Designing a minibinder against a Gracilimonas HAD domain protein

The target is a HAD domain-containing protein from Gracilimonas, and the site is a mostly helical surface that mixes nonpolar and charged side chains.

Target sequence: MELHDRNSENNSNRKLTVFVDIDGVLNTEDHLRRQKKQTGRTTSRDWCPIAMAHLKLVVEYYNGQIVVTSTWRYDHSLRQLKALFEENGVPGDFVVDVTPSLIYESSGKVNRGDEIRQWIAEHLYSEEIPRYVILDDIDEGLSQFGERFIQCDPQVGFADKAKVKKIAALI

Starting minibinder, 77 residues: MKLTESELKEIAFRMKEDPEGSKKELKKLIEEYEKENDNVFLLYFDILDAYLEYFSDSDDGEDPRSFNRRFFEVLKE

Structure prediction before any mutation:
């Protein structure tokens, strides 16, 4: 069976860009609780397999790419983030970049929304209407993106079926 | 065309038990679905959801991430 290729009508080289937080989206509180019940301990490297399966389906179906927005990018290189996604069932090749860190700007408050806007401006400026969604549990300047901001409950994260359906309706 | 929960579970079961044999059946299903529905993604999502339910009920001790990988390998072909 083939995943559906949406190239035909748009002559579309437009990838869907999925901006992804990790904590509260992929590494969910319900999953951590389940780990503790089953093994007596928790590990932050083992993320919710349902959330990862949802993410993989979205990216494969919509010819997408993943850009990591998470604070995990402060302590992990892109190569290390690719490996973490691979360990959790999402091909590391889908993870193409991280958002820039603007926290060291001297002139004012910078939020995650500003970092995402900069990535979009630098990489999606050319001639296309940008196709993107943002998966995050906390609104750090993300409401400016309207319906593209897919806000997750940190207990369940992207395992929430309603969030997957919202992306399908939007895109 | 709408698939019942029972039909989705049967599709998921066949994908687990006979991945190669289910490819042709899935292709035909997709073609029929497209006649009445604009968003094939929702069909894939419903099948995935049913597949994950079978995984959660499994007692063979299989790692969920390994099971997911096999599912997506079937869907690619």
């Amino acid at each position: 069976m083939e995943l559906h290729d949406r190239n035909s009508e748009n002559n579309s080289n437009r990838k869907l860009t999925v901006f992804v937080d990790i904590d509260g989206v992929l590494n969910t509180e319900d999953h951590l609780r389940r780990q503790k019940k089953q093994t007596g301990r928790t590990t932050s490297r083992d993320w919710c397999p349902i959330a990862m399966a949802h993410l993989k389906l979205v990216v494969e179906y919509y010819n997408g790419q993943i850009v990591v927005t998470s604070t995990w990018r402060y302590d992990h290189s892109l190569r290390q983030l690719k490996a973490l996604f691979e360990e959790n069932g999402v091909p590391g090749d889908f993870v193409v970049d991280v958002t820039p860190s603007l926290i060291y700007e001297s002139s004012g408050k910078v939020n995650r929304g500003d970092e995402i806007r900069q990535w979009i401006a630098e990489h999606l400026y050319s001639e296309e209407i940008p196709r993107y969604v943002i998966l995050d549990d906390i609104d750090e300047g993300l409401s400016q993106f309207g319906e593209r901001f897919i806000q997750c409950d940190p207990q369940v994260g992207f395992a929430d079926k309603a969030k997957v359906k919202k992306i399908a309706a939007l895109i | 065309m709408k698939l019942t929960e029972s039909e989705l579970k049967e599709i998921a079961f066949r994908m687990k038990e006979d991945p190669e044999g289910s490819k042709k059946e899935l292709k035909k299903l997709i073609e029929e679905y497209e006649k009445e529905n604009d968003n094939v993604f929702l069909l894939y999502f419903d099948i995935l959801d049913a597949y994950l339910e079978y995984f959660s009920d499994s007692d063979d001790g299989e790692d969920p991430r390994s099971f997911n990988r096999r599912f997506f390998e079937v869907l690619k072909e």

Every structure and outcome here reflects a computed view of the interface, not a laboratory measurement.

At the start, binder helix 3 lays F41, Y44, F45 and L48 across a largely hydrophobic patch that includes the target's A53, L57, Y61 and V164. Binder helix 4 runs past the target's P49 and K56. Each candidate adds mutations to the binder that currently ranks highest, the running best.

The first candidate carries I30P, L48I and K76Q, and scoring suggests far poorer binding. Binder L48 originally rests on the target's A53 and L57, but the variant cannot be placed reliably on the target. Proline may break helix 2, although its effect is not separated from the others. The starting design stays.

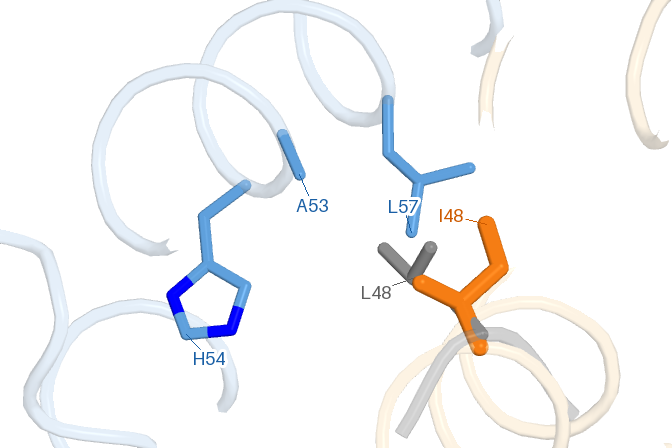
L48I beside target A53, H54 and L57, with the old side chain gray, the new one orange and target residues blue. Each close-up shows one of several predicted models, with close polar atoms joined by dashes; the description keeps to bonds found in a majority of the models.

Compared with the running best, the binder carrying S58P, R65Y and R69E shows a gain in predicted affinity. On helix 4, Y65 gives up arginine's salt bridge to target D46, but hydrogen bonds to D46, N88 and the W47 backbone while lying against P49 and G89. Binder E69 pairs with target K56, a positive charge that arginine would not complement. Binder P58 only grazes target Q38. All three mutations carry forward.

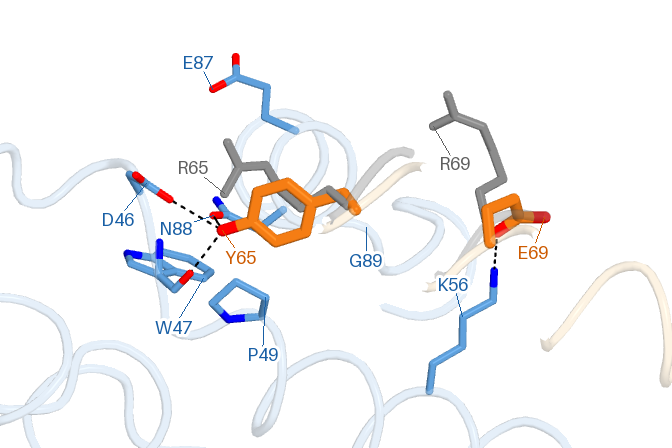
R65Y and R69E among target D46, W47, P49, K56, N88 and G89.

Together, L42E, F45D, N68Y and E77D are predicted to strongly disfavor binding. Binder F45 normally sits among the target's H54, L57, K161, V164 and K165, and the variant has no dependable bound arrangement. Putting a short, charged side chain in that largely nonpolar setting is a plausible cause. The candidate is dropped.

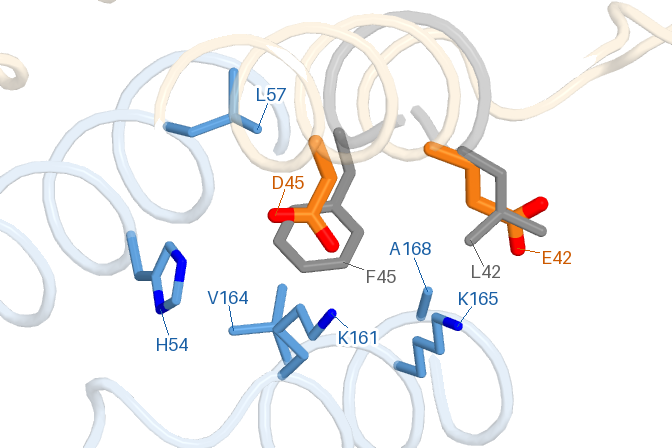
F45D and L42E, overlaid on the earlier pose, near target H54, L57, V164 and A168.

Predicted binding under G61A is severely impaired. Neither glycine nor alanine at this helix 4 position makes a lasting contact with the target, so the contacts do not explain the result. The running best is unchanged.

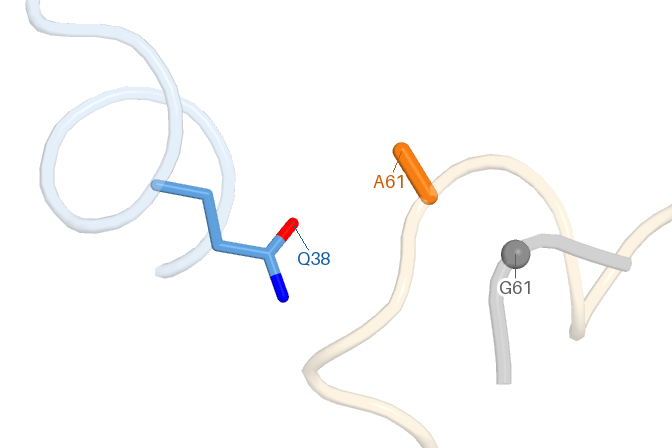
G61A near target Q38, with the old binder overlaid on the new pose.

If I30V, L48F, D49E and K76I are introduced, the computed verdict is impairment. Binder F48 covers target A53 and L57 as leucine does, while E49 trades the salt bridge with target K161 for a hydrogen bond to H54. The binder shifts and loses hydrogen bonds to target Y61, perhaps to accommodate the larger side chains. None of these mutations is kept.

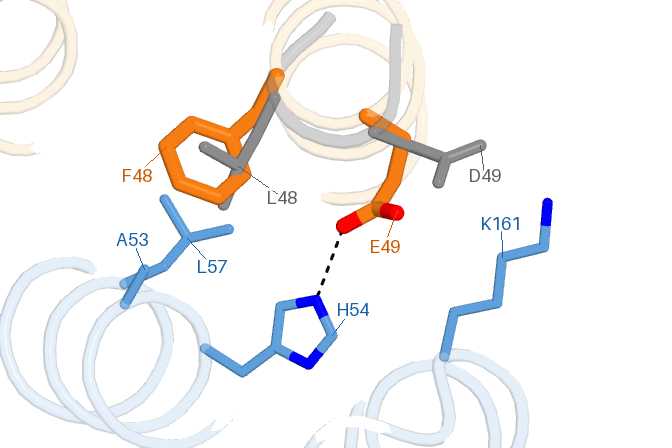
L48F and D49E against target A53, H54, L57 and K161.

Introducing G61A, P64I and F72S increases predicted affinity. Binder S72 replaces a ring lying on target A53, K56 and L57 with a hydroxyl that hydrogen bonds to K56 and E60. The pose shifts, binder A61 joins I64 against target P49, and binder D59 forms a salt bridge with target R34. G61A fares badly alone, so its effect seems to depend on its neighbors. This becomes the running best.

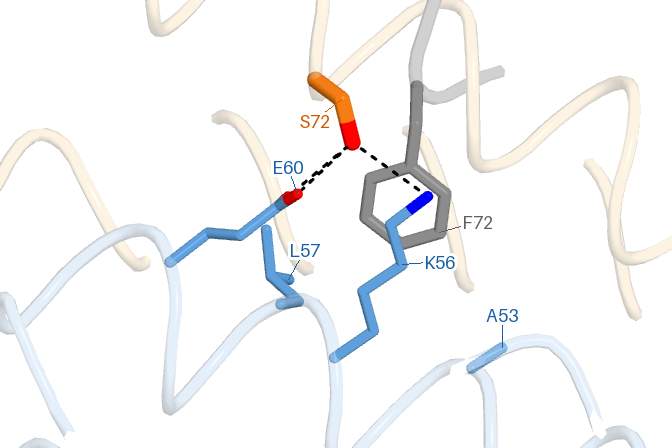
F72S beside target A53, K56, L57 and E60.

Scoring Y65M suggests poorer binding. The binder's tyrosine lies against target P49, M52, N88 and G89 and hydrogen bonds to the N88 backbone. Methionine, flexible and lacking a hydroxyl, retains only the G89 contact. Tyrosine stays.

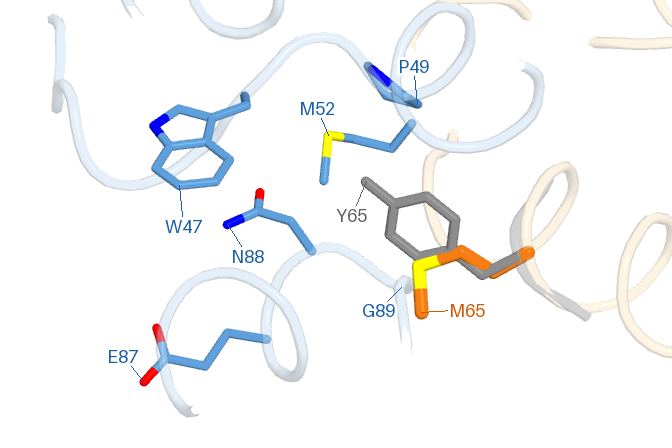
Y65M near target P49, M52, N88 and G89.

Against the running best, the binder carrying Y65Q shows about the same predicted affinity. Glutamine also retains only target G89, so lost contacts alone cannot explain methionine's result. A polar side chain may suit this edge better, or a new contact between binder D59 and target R34 may compensate. The running best keeps Y65.

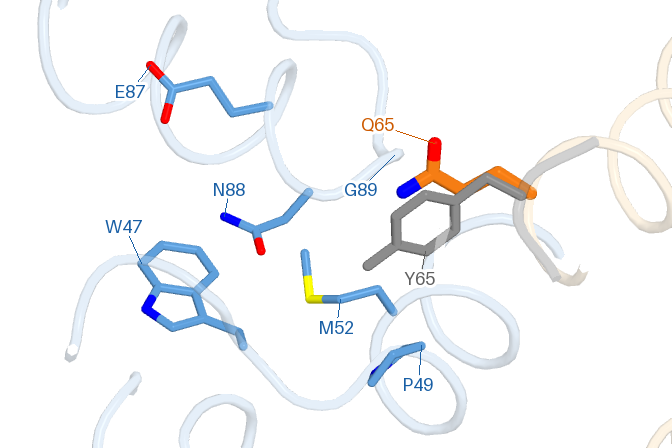
Y65Q near target P49, M52, N88 and G89.

N68S, within binder helix 4, favors binding in the prediction. Asparagine presses on target A53 and hydrogen bonds to its backbone, whereas serine only brushes A53 and K56. The contacts offer no clear reason for the gain, though a smaller residue may relieve crowding. S68 carries forward.

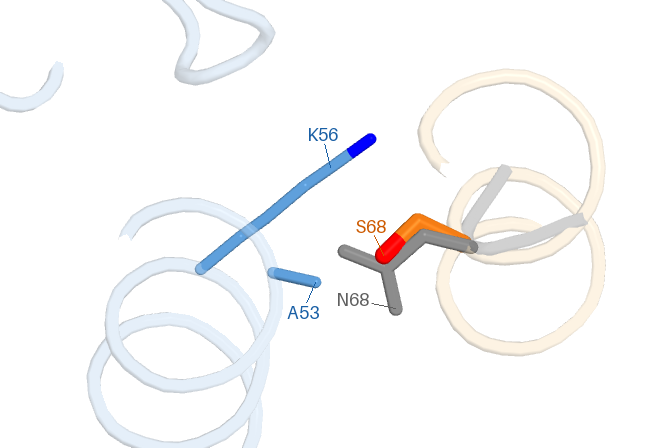
N68S beside target A53 and K56.

Modelled binding under D49N is essentially preserved. The neutral amide loses the salt bridge to target K161, but still leans on that lysine and adds a hydrogen bond to target H54. One polar interaction appears to substitute for another. The binder keeps D49.

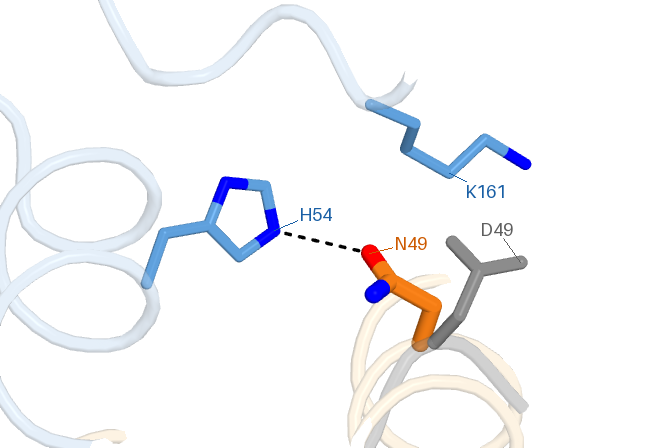
D49N with target H54 and K161.

With I64M, Y65F and E69L, the computed verdict is severe impairment. Binder M64 still meets target P49, but F65 loses the hydrogen bond to the target's N88 backbone along with most of its packing. Binder L69 cannot form the salt bridge with target K56. Removing both polar groups probably contributes, and the candidate is set aside.

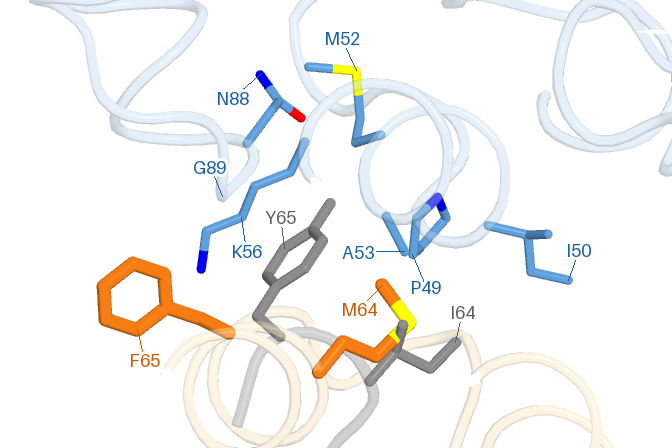
Y65F and I64M near target P49, M52, N88 and G89.

Introducing V40S, F45Y and L48W decreases predicted affinity. Locally, these helix 3 mutations look attractive: S40 hydrogen bonds to target Y61, Y45 keeps its packing and hydrogen bonds to target H54, and W48 reaches target L57. The contacts do not account for the loss, a reminder that added interactions need not improve a design. The running best stands.

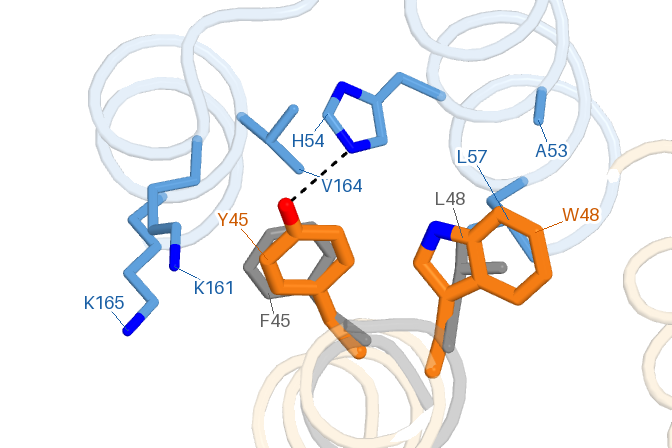
F45Y and L48W against target A53, H54, L57 and V164.

Scoring Y44M, D59L and I64R suggests poorer binding. Binder M44 still contacts target L57 and Y61, and binder R64 still contacts target P49. In the binder's loop, however, L59 lets go of target Q38, and hydrogen bonds to target Y61 and A168 disappear elsewhere. The cost may be spread across the interface. These mutations are discarded.

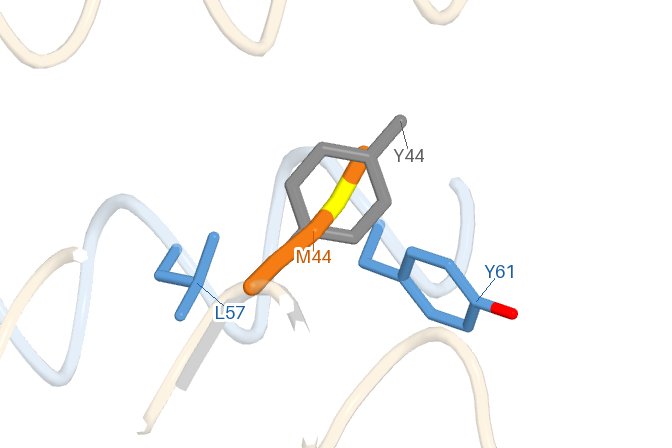
Y44M beside target L57 and Y61.

Compared with the running best, the binder carrying F41I, L48S and D49L shows a large loss of predicted affinity. Binder F41 nestles among target L57, V58, Y61, Y62, V164 and A168, whereas isoleucine reaches only Y61 and L3. Binder S48 moves from target A53 to L57, L49 forfeits the salt bridge to target K161, and the pose shifts. Helix 3 seems to lose its anchoring, and the candidate is dropped.

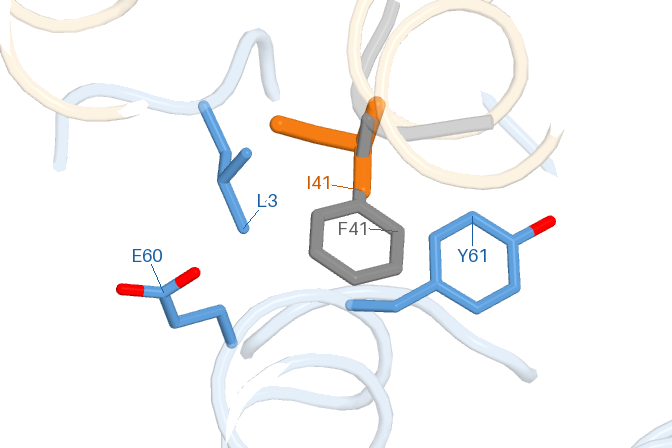
F41I near target L3, E60 and Y61, with the old binder overlaid on the new pose.

F41Y, F45Y, L48Q and S68E, all on the binding face, are predicted to strongly disfavor binding. Both tyrosines touch less of the target than the phenylalanines do, and Q48 only skims the surface around target A53. Binder E68 also brings a negative charge close to target E60. Poorer packing and repulsion may both contribute, and nothing is kept.

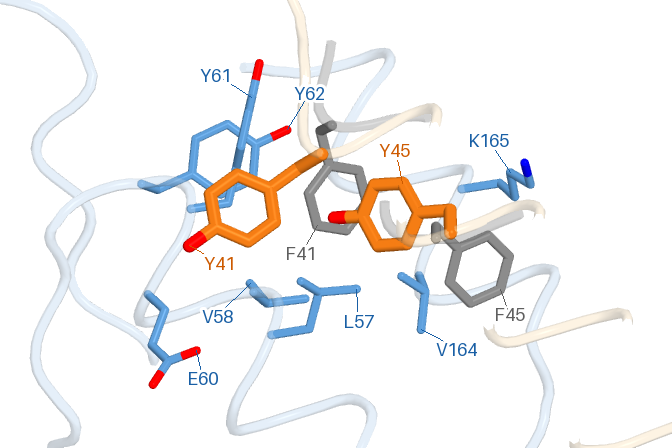
F41Y and F45Y among target L57, V58, Y61, Y62 and V164.

Predicted binding under F45N, L48M, D49W and Y65N is severely impaired. Of the target residues around binder F45, the small, polar N45 retains only V164. Binder W49 lies on target H54 and K161 without a salt bridge, and binder N65 scarcely reaches target G89. Both helices appear to lose their grip, and the running best stands.

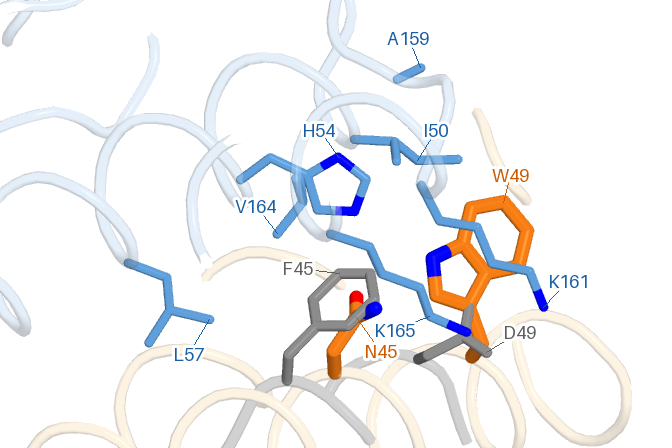
F45N and D49W near target H54, L57, K161 and V164.

If F41L is introduced, the computed verdict is impairment. Leucine keeps target L57, Y61 and Y62 but misses V58, V164 and A168, and the backbone hydrogen bond to Y61 is lost. This single mutation suggests that hydrophobicity is not enough and that the ring's size and shape matter. F41 stays.

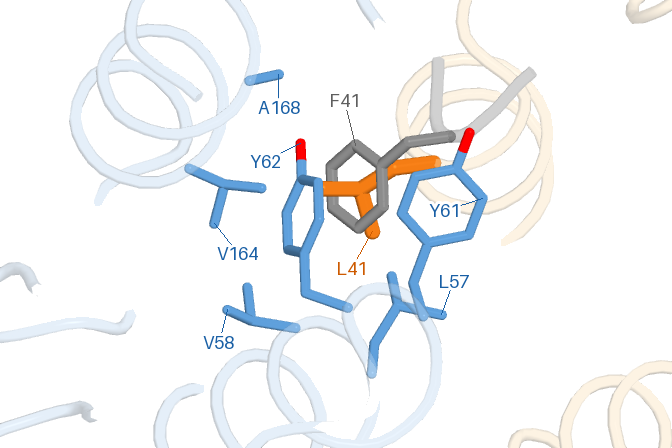
F41L among target L57, V58, Y61, Y62, V164 and A168.

Introducing E31K, N39S, L52I and F71L increases predicted affinity. In the loop before helix 3, S39 hydrogen bonds to target Y61, replacing asparagine's bond to the target's A168 backbone. Binder I52 keeps the contact with target I50, L71 withdraws from target L57, and K31 has no lasting target contact. Binder D59 also settles against target R34. No single mutation can take the credit, and all carry forward.

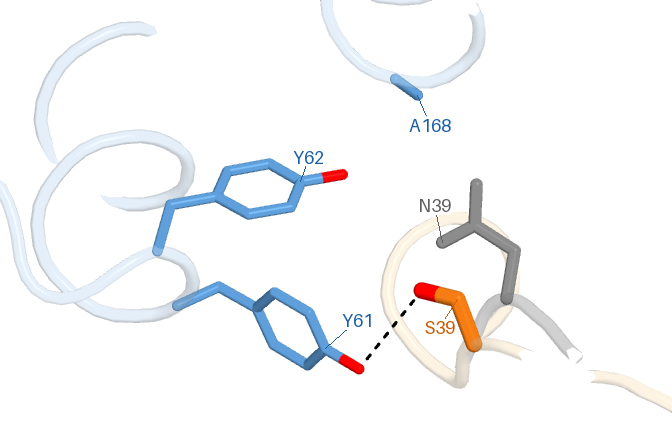
N39S beside target Y61, Y62 and A168.

This candidate is the best overall, with a confidently modelled interface and far better predicted binding than the start. It carries E31K, N39S, L52I, S58P, G61A, P64I, R65Y, N68S, R69E, F71L and F72S.

Final sequence: MKLTESELKEIAFRMKEDPEGSKKELKKLIKEYEKENDSVFLLYFDILDAYIEYFSDPDDAEDIYSFSERLSEVLKE

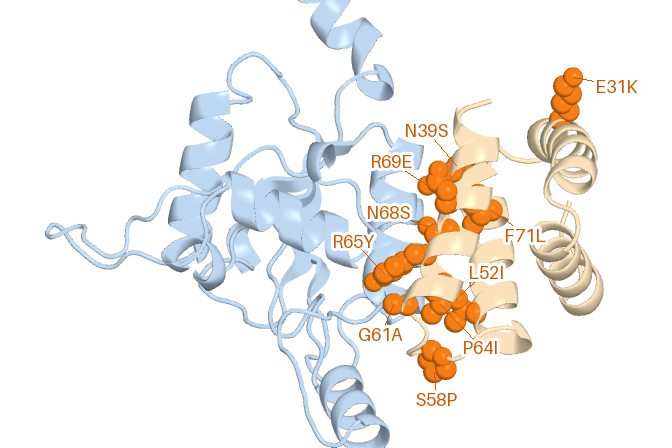
The final complex, with the target pale blue, the binder pale orange and side chains that differ from the start as orange spheres.

The predictions favor a hydrophobic center on binder helix 3, with phenylalanines at 41 and 45 covering the target's surface around L57 and V164, and leucine at 48 against target A53. The evidence is most direct for F41, since positions 45 and 48 change only alongside others. Position 49 accepts aspartate or asparagine beside target K161.

Around that center, they favor nonpolar binder residues at 61 and 64 against target P49, tyrosine or glutamine at 65, and a small serine at 68. The preferred design also supplies polar partners, though none is tested alone: E69 and S72 for target K56, S72 also for target E60, D59 for target R34, and S39 for target Y61. The predictions argue against shrinking the central phenylalanines or making them polar and, more tentatively, against bulky rings at 48, a negative charge at 68, and stripping the polar groups from 65 and 69.